# Design review: a minibinder for glutathione S-transferase U20

The target was glutathione S-transferase U20 from Arabidopsis thaliana, and the binder was a helical protein of 70 residues.

Target sequence: MANLPILLDYWPSMFGMRARVALREKGVEFEYREEDFSNKSPLLLQSNPIHKKIPVLVHNGKPVCESLNVVQYVDEAWPEKNPFFPSDPYGRAQARFWADFVDKKFTDAQFKVWGKKGEEQEAGKKEFIEAVKILESELGDKPYFGGDSFGYVDISLITFSSWFQAYEKFGNFSIESESPKLIAWAKRCMEKESVSKSLPDSEKIVAYAAEYRKNNL

Starting binder: SAAELLRRERESVSRALKDPDLSPDLRRYGEAALEFYADIEKNGMSPEDQEFMMHLFFAFFRHVREERRR

The target's site combined aromatic surfaces (Y10, F37, F111, W114, Y208, Y212), hydrogen-bonding serines (S13, S67) and charged side chains (K52, K53, E66, E211). The binder's third helix supplied most of the starting contacts. All structures were computed, so every binding effect below is a prediction rather than a measurement.

## 1. E51H/M54Y

The predicted call on E51H/M54Y was far worse than the start. In helix 3, E51 had hydrogen-bonded to target S13 and the M14 backbone, while binder M54 lay against target F111, W114 and Y212. The variant could not be placed reliably; lost hydrogen bonds or crowding were possible causes.

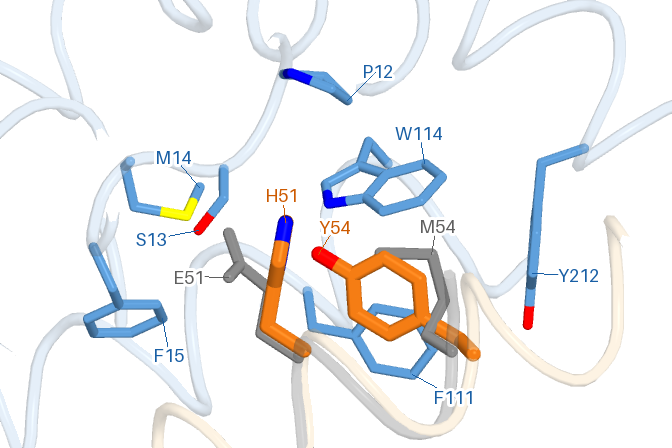
E51H/M54Y, with old side chains gray, new ones orange and target residues blue, including S13, M14, F111 and W114. In every panel, a dashed line is a polar contact in that particular model; the description keeps to bonds found in a majority of the models.

## 2. E48D/M54F

E48D/M54F left predicted binding about level with the running best. The shorter D48 kept the hydrogen bonds to target S67 and avoided the like charge of target D103. F54 added target Y208 to its aromatic neighbors, but binder Q50 lost its hydrogen bond to target D108, perhaps offsetting these gains.

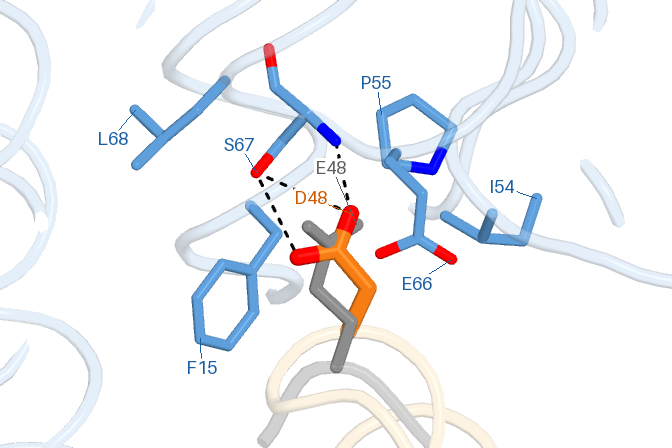
E48D beside target F15, E66 and S67.

## 3. H55Y/H63L

For H55Y/H63L, modeled binding weakened. Y55 traded histidine's hydrogen bond to target Y208 for one to the target's S13 backbone. Farther along helix 3, L63 gave up hydrogen bonds to the backbone of target F37 and S38. Either change could have been costly.

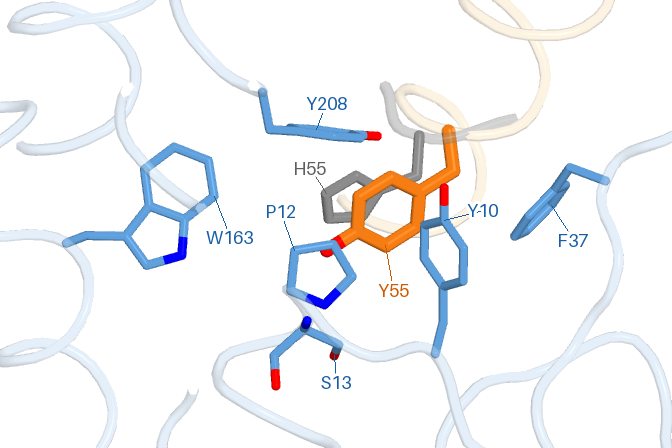
H55Y among target Y10, P12, S13 and Y208.

## 4. E48D/H55L

Predicted affinity after E48D/H55L was reduced. D48 still held target S67, but L55 lost the contact with target P12 and the hydrogen bond to Y208. Since design 2 had tolerated D48, leucine seemed the likelier cause.

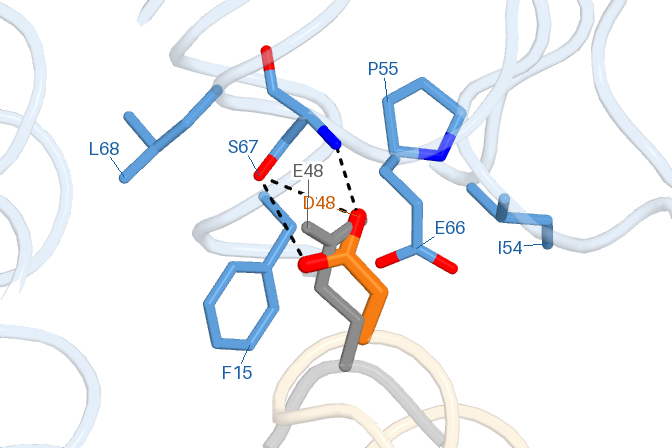
E48D near target P55, E66 and S67.

## 5. E48D/F52Y

With E48D/F52Y, binding was expected to improve slightly. Y52, in helix 3, stayed against target F37, L44, K53 and I54 and added a hydrogen bond to target E35. D48 again avoided target D103. The new hydroxyl and reduced repulsion may both have helped, and the pair was carried forward.

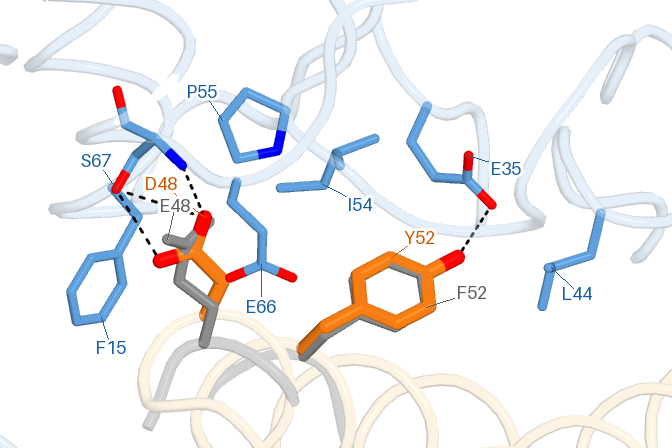
E48D/F52Y with target E35, L44, E66 and S67.

## 6. R8K/D25K

The computed call on R8K/D25K was worse than the new running best. In helix 1, R8 had sat near the like charge of target K116, whereas K8 made no lasting contact. In helix 2, D25 had rested on target K40, whereas K25 only grazed target S38. Binder H63 also lost its hydrogen bond to target F37, suggesting a looser fit along that loop.

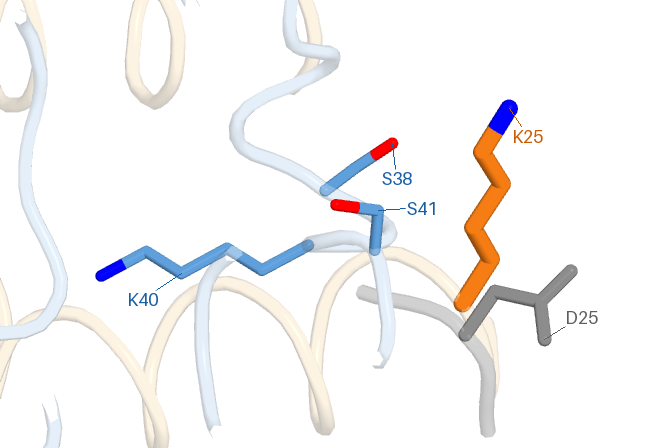
D25K beside target S38, K40 and S41.

## 7. E35D/H63F

E35D/H63F kept predicted binding roughly flat. Shortening binder E35, in helix 2, exchanged a salt bridge with target K52 for a hydrogen bond to target Q46. F63 spread across target F37 through K40 but lost histidine's backbone hydrogen bond. These trades may have canceled out.

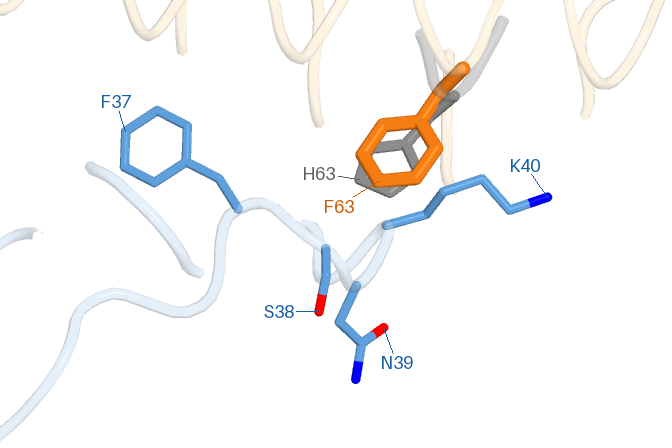
H63F against target F37, S38, N39 and K40.

## 8. Y52F/R62H

For Y52F/R62H, the prediction was weaker binding. Removing the hydroxyl of Y52 removed its bond to target E35. Late in helix 3, R62 had formed a salt bridge with target E211, which the shorter, mostly neutral histidine scarcely reached. Both losses plausibly mattered.

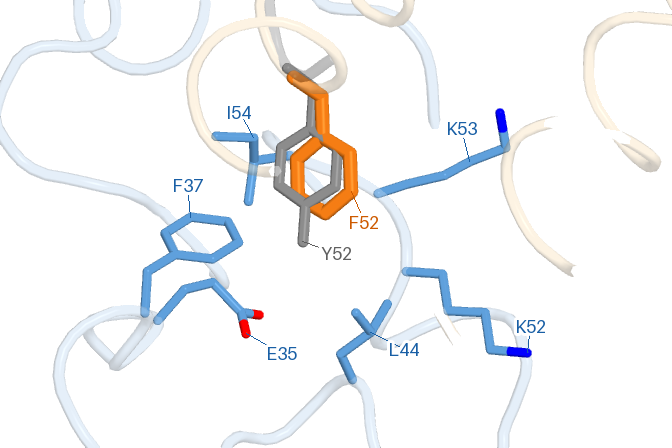
Y52F with target E35, F37, K53 and I54.

## 9. H55D/R65N

Modeled affinity after H55D/R65N was greatly reduced, and no dependable placement emerged. H55 had nestled among target Y10, P12 and Y208, and binder R65 had touched target N215. Burying a carboxylate among those rings was a plausible penalty, though its effect was not isolated.

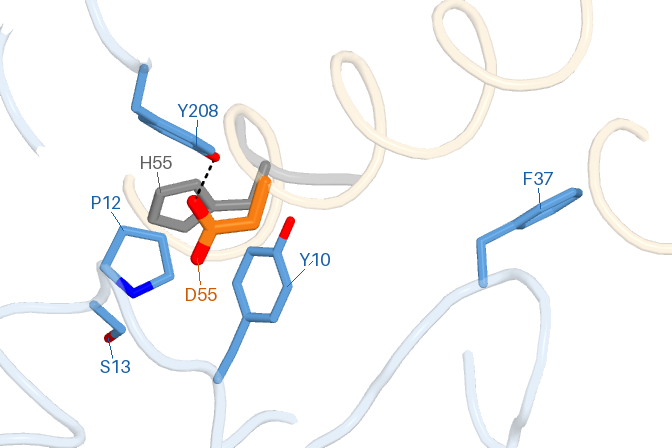
H55D among target Y10, P12 and Y208.

## 10. D48H/F58I

With D48H/F58I, binding was expected to be severely compromised. D48 had hydrogen-bonded to target S67, and binder F58 had lain against target Y208, E211 and Y212. The new arrangement was uncertain, but histidine may have fitted the polar site poorly, and isoleucine offered no aromatic face.

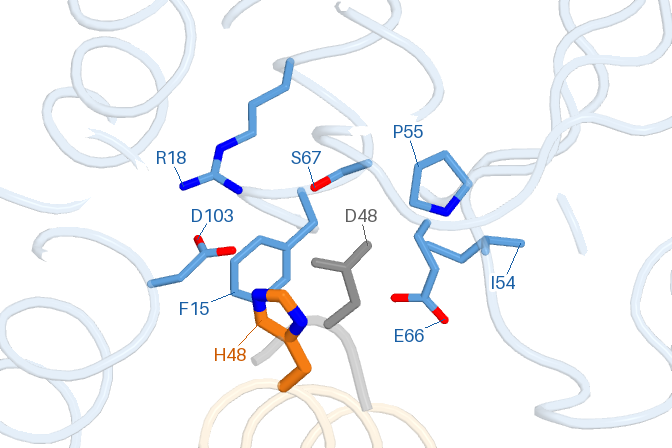
D48H near target R18, E66, S67 and D103.

## 11. P47M/Y52F

The predicted call on P47M/Y52F was probably worse. At the start of helix 3, methionine touched the same target residues as proline: F15, D103 and T107. F52 lost the hydrogen bond to target E35 and contact with K53, a possible source of the apparent decline.

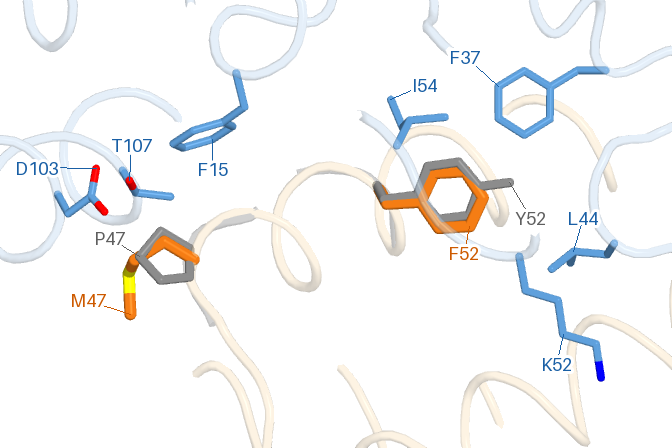
P47M/Y52F with target F15, F37, I54 and T107.

## 12. A32G/H55L

A32G/H55L sent predicted binding sharply down. Glycine removed alanine's contact with target L45 and may have destabilized helix 2. L55 again lacked the hydrogen bond to target Y208, and binder D48 lost packing against target E66 and S67, suggesting a wider disturbance.

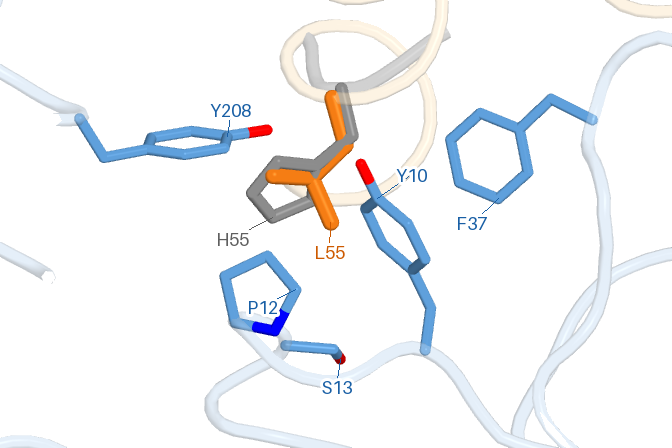
H55L among target Y10, P12, F37 and Y208.

## 13. Y29F/P47A

For Y29F/P47A, modeled binding improved. F29, in helix 2, stayed on target F37 and exchanged target P42 for S38, while A47 kept proline's partners. Binder F36 and F57 gained contacts with target H51 and N216, respectively, so a subtle repositioning may have helped. Both substitutions joined the running best.

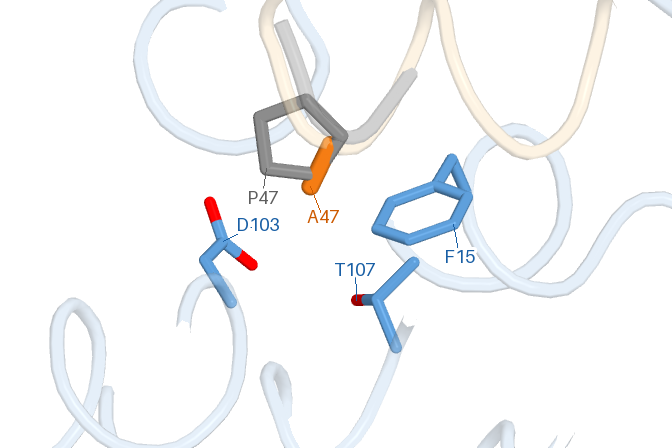
P47A beside target F15, D103 and T107.

## 14. M54F/A59S

Predicted affinity after M54F/A59S was essentially unchanged. F54 retained target F111 and W114 but lost Y212, and S59 touched target F37 as alanine had. As in design 2, a ring offered no evident advantage over flexible methionine.

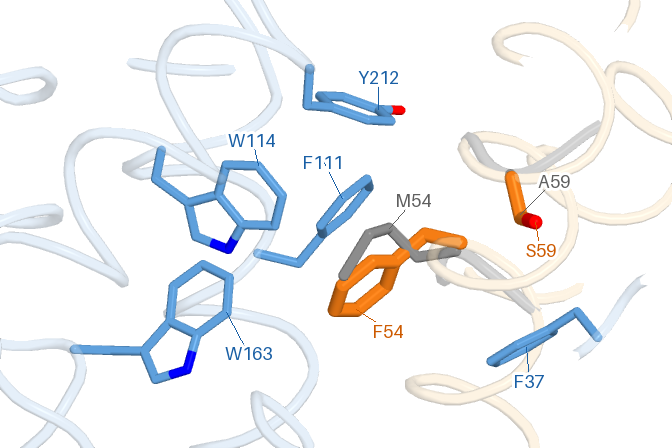
M54F/A59S with target F37, F111, W114 and Y212.

## 15. F29Y/A59G

With F29Y/A59G, binding was expected to stay about the same. Either ring at binder position 29 lay against target F37 and S38. G59 lost alanine's contact with target F37, perhaps balanced by hydrogen bonds gained elsewhere, including binder D39 to target H51.

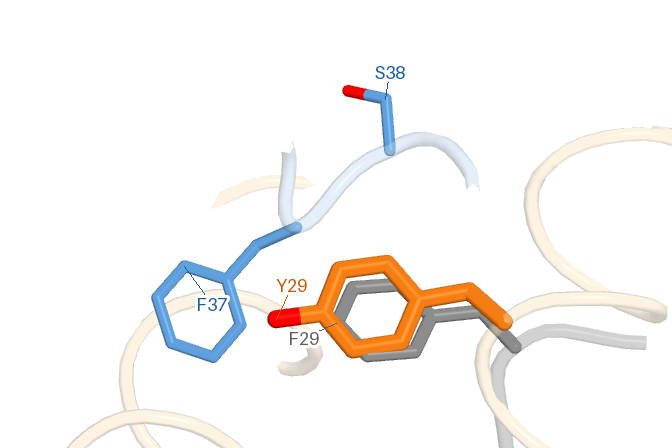
F29Y against target F37 and S38.

## 16. Q50R/H55F

The computed call on Q50R/H55F was no clear difference. In helix 3, R50 replaced contact with target T107 by a salt bridge to target D108. F55 kept histidine's packing partners without its hydrogen bond to target Y208. The ring may have sufficed, or the salt bridge may have masked a loss.

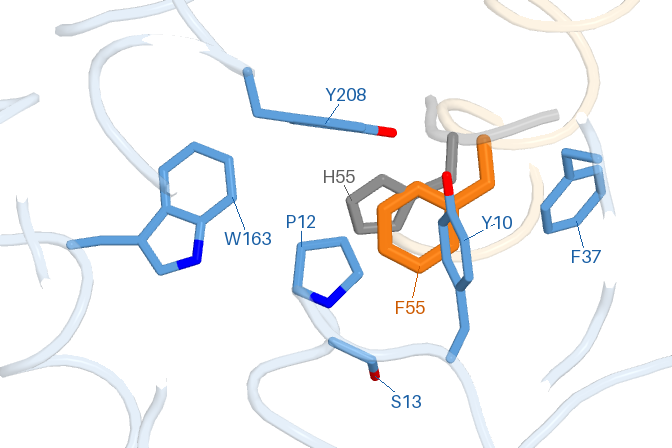
H55F among target Y10, P12, F37 and Y208.

## 17. D39I/Q50L

D39I/Q50L put predicted binding far below the running best. D39, in helix 2, had formed a salt bridge with target K52, and binder Q50 had touched target T107. Hydrophobic replacements may have suited these polar surroundings poorly, but no trustworthy model of the complex was available to check.

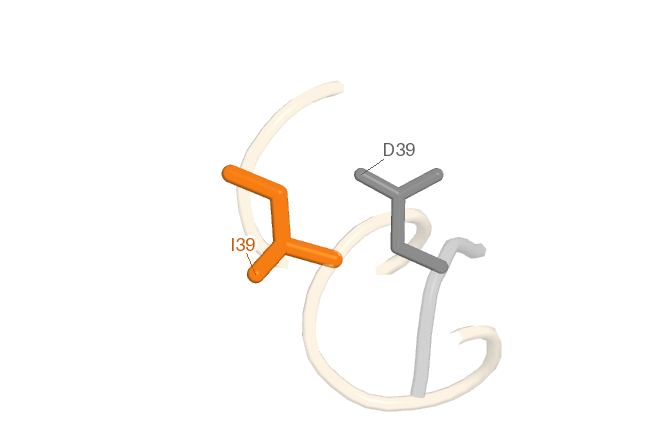
D39I, with the old binder overlaid on the new pose and no target residue near enough to draw.

## 18. M54F/H55L

For M54F/H55L, modeled binding probably weakened. F54 exchanged target Y212 for W163, while L55 again lost target P12 and the hydrogen bond to Y208. Earlier designs had tolerated F54, so suspicion fell on leucine.

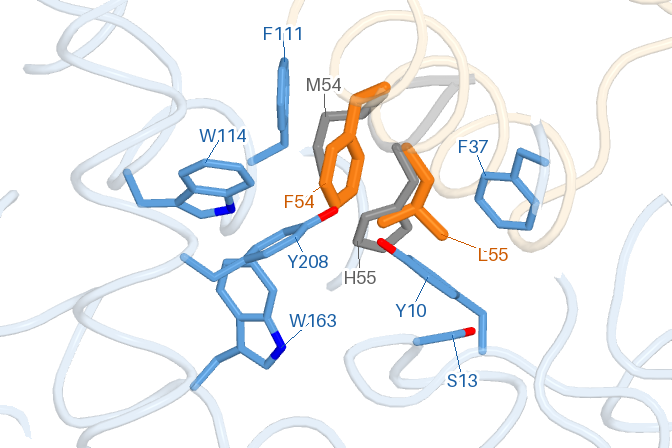
M54F/H55L with target Y10, W114, W163 and Y208.

## 19. L5Q/F61Q

Predicted affinity after L5Q/F61Q was improved. Q5, in helix 1, kept leucine's contact with target F111 and added a hydrogen bond to target K116. In helix 3, F61 had lacked a stable partner, whereas Q61 hydrogen-bonded to target N216. Either amide may have helped, and both were kept.

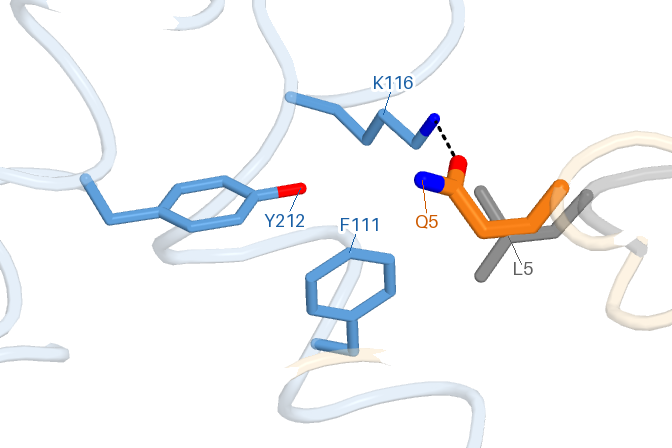
L5Q beside target F111, K116 and Y212.

## The resulting binder and the target's preferences

Design 19 was the overall best, carrying L5Q/Y29F/P47A/E48D/F52Y/F61Q. It was predicted to bind far better than the start, with a confidently modeled interface.

Final binder: SAAEQLRRERESVSRALKDPDLSPDLRRFGEAALEFYADIEKNGMSADDQEYMMHLFFAFQRHVREERRR

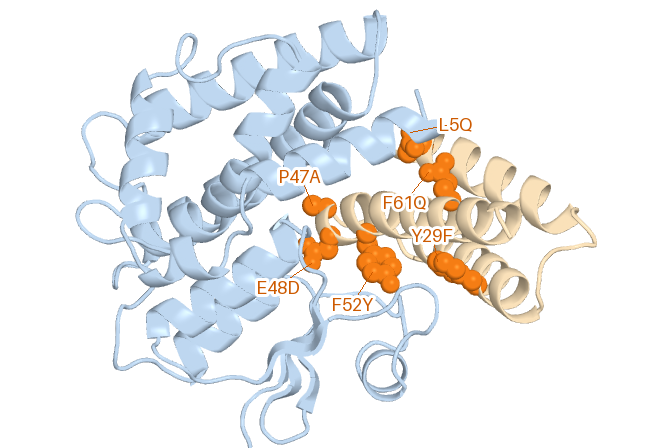
The final complex, with the target pale blue, the binder pale orange and side chains changed from the start as orange spheres.

Because substitutions came in pairs, preferences at single positions remained inferences. The predictions favored an interface carried by helix 3, with acids at binder positions 48 and 51 hydrogen-bonding to target S67 and S13. They favored tyrosine at 52 against target F37, K53 and I54, although its bond to target E35 was absent from the final model. Binder M54 and F58 covered the target's aromatic surfaces. Position 55 appeared to want a compact ring, with histidine also bonding to target Y208 and phenylalanine tolerated alongside binder R50.

Around this core, the predictions favored binder F29 with A47, glutamines at 5 and 61, and retaining R62 opposite target E211. They disfavored designs with leucine, aspartate or tyrosine at 55, histidine at 48, 51 or 62, or hydrophobic side chains at both 39 and 50.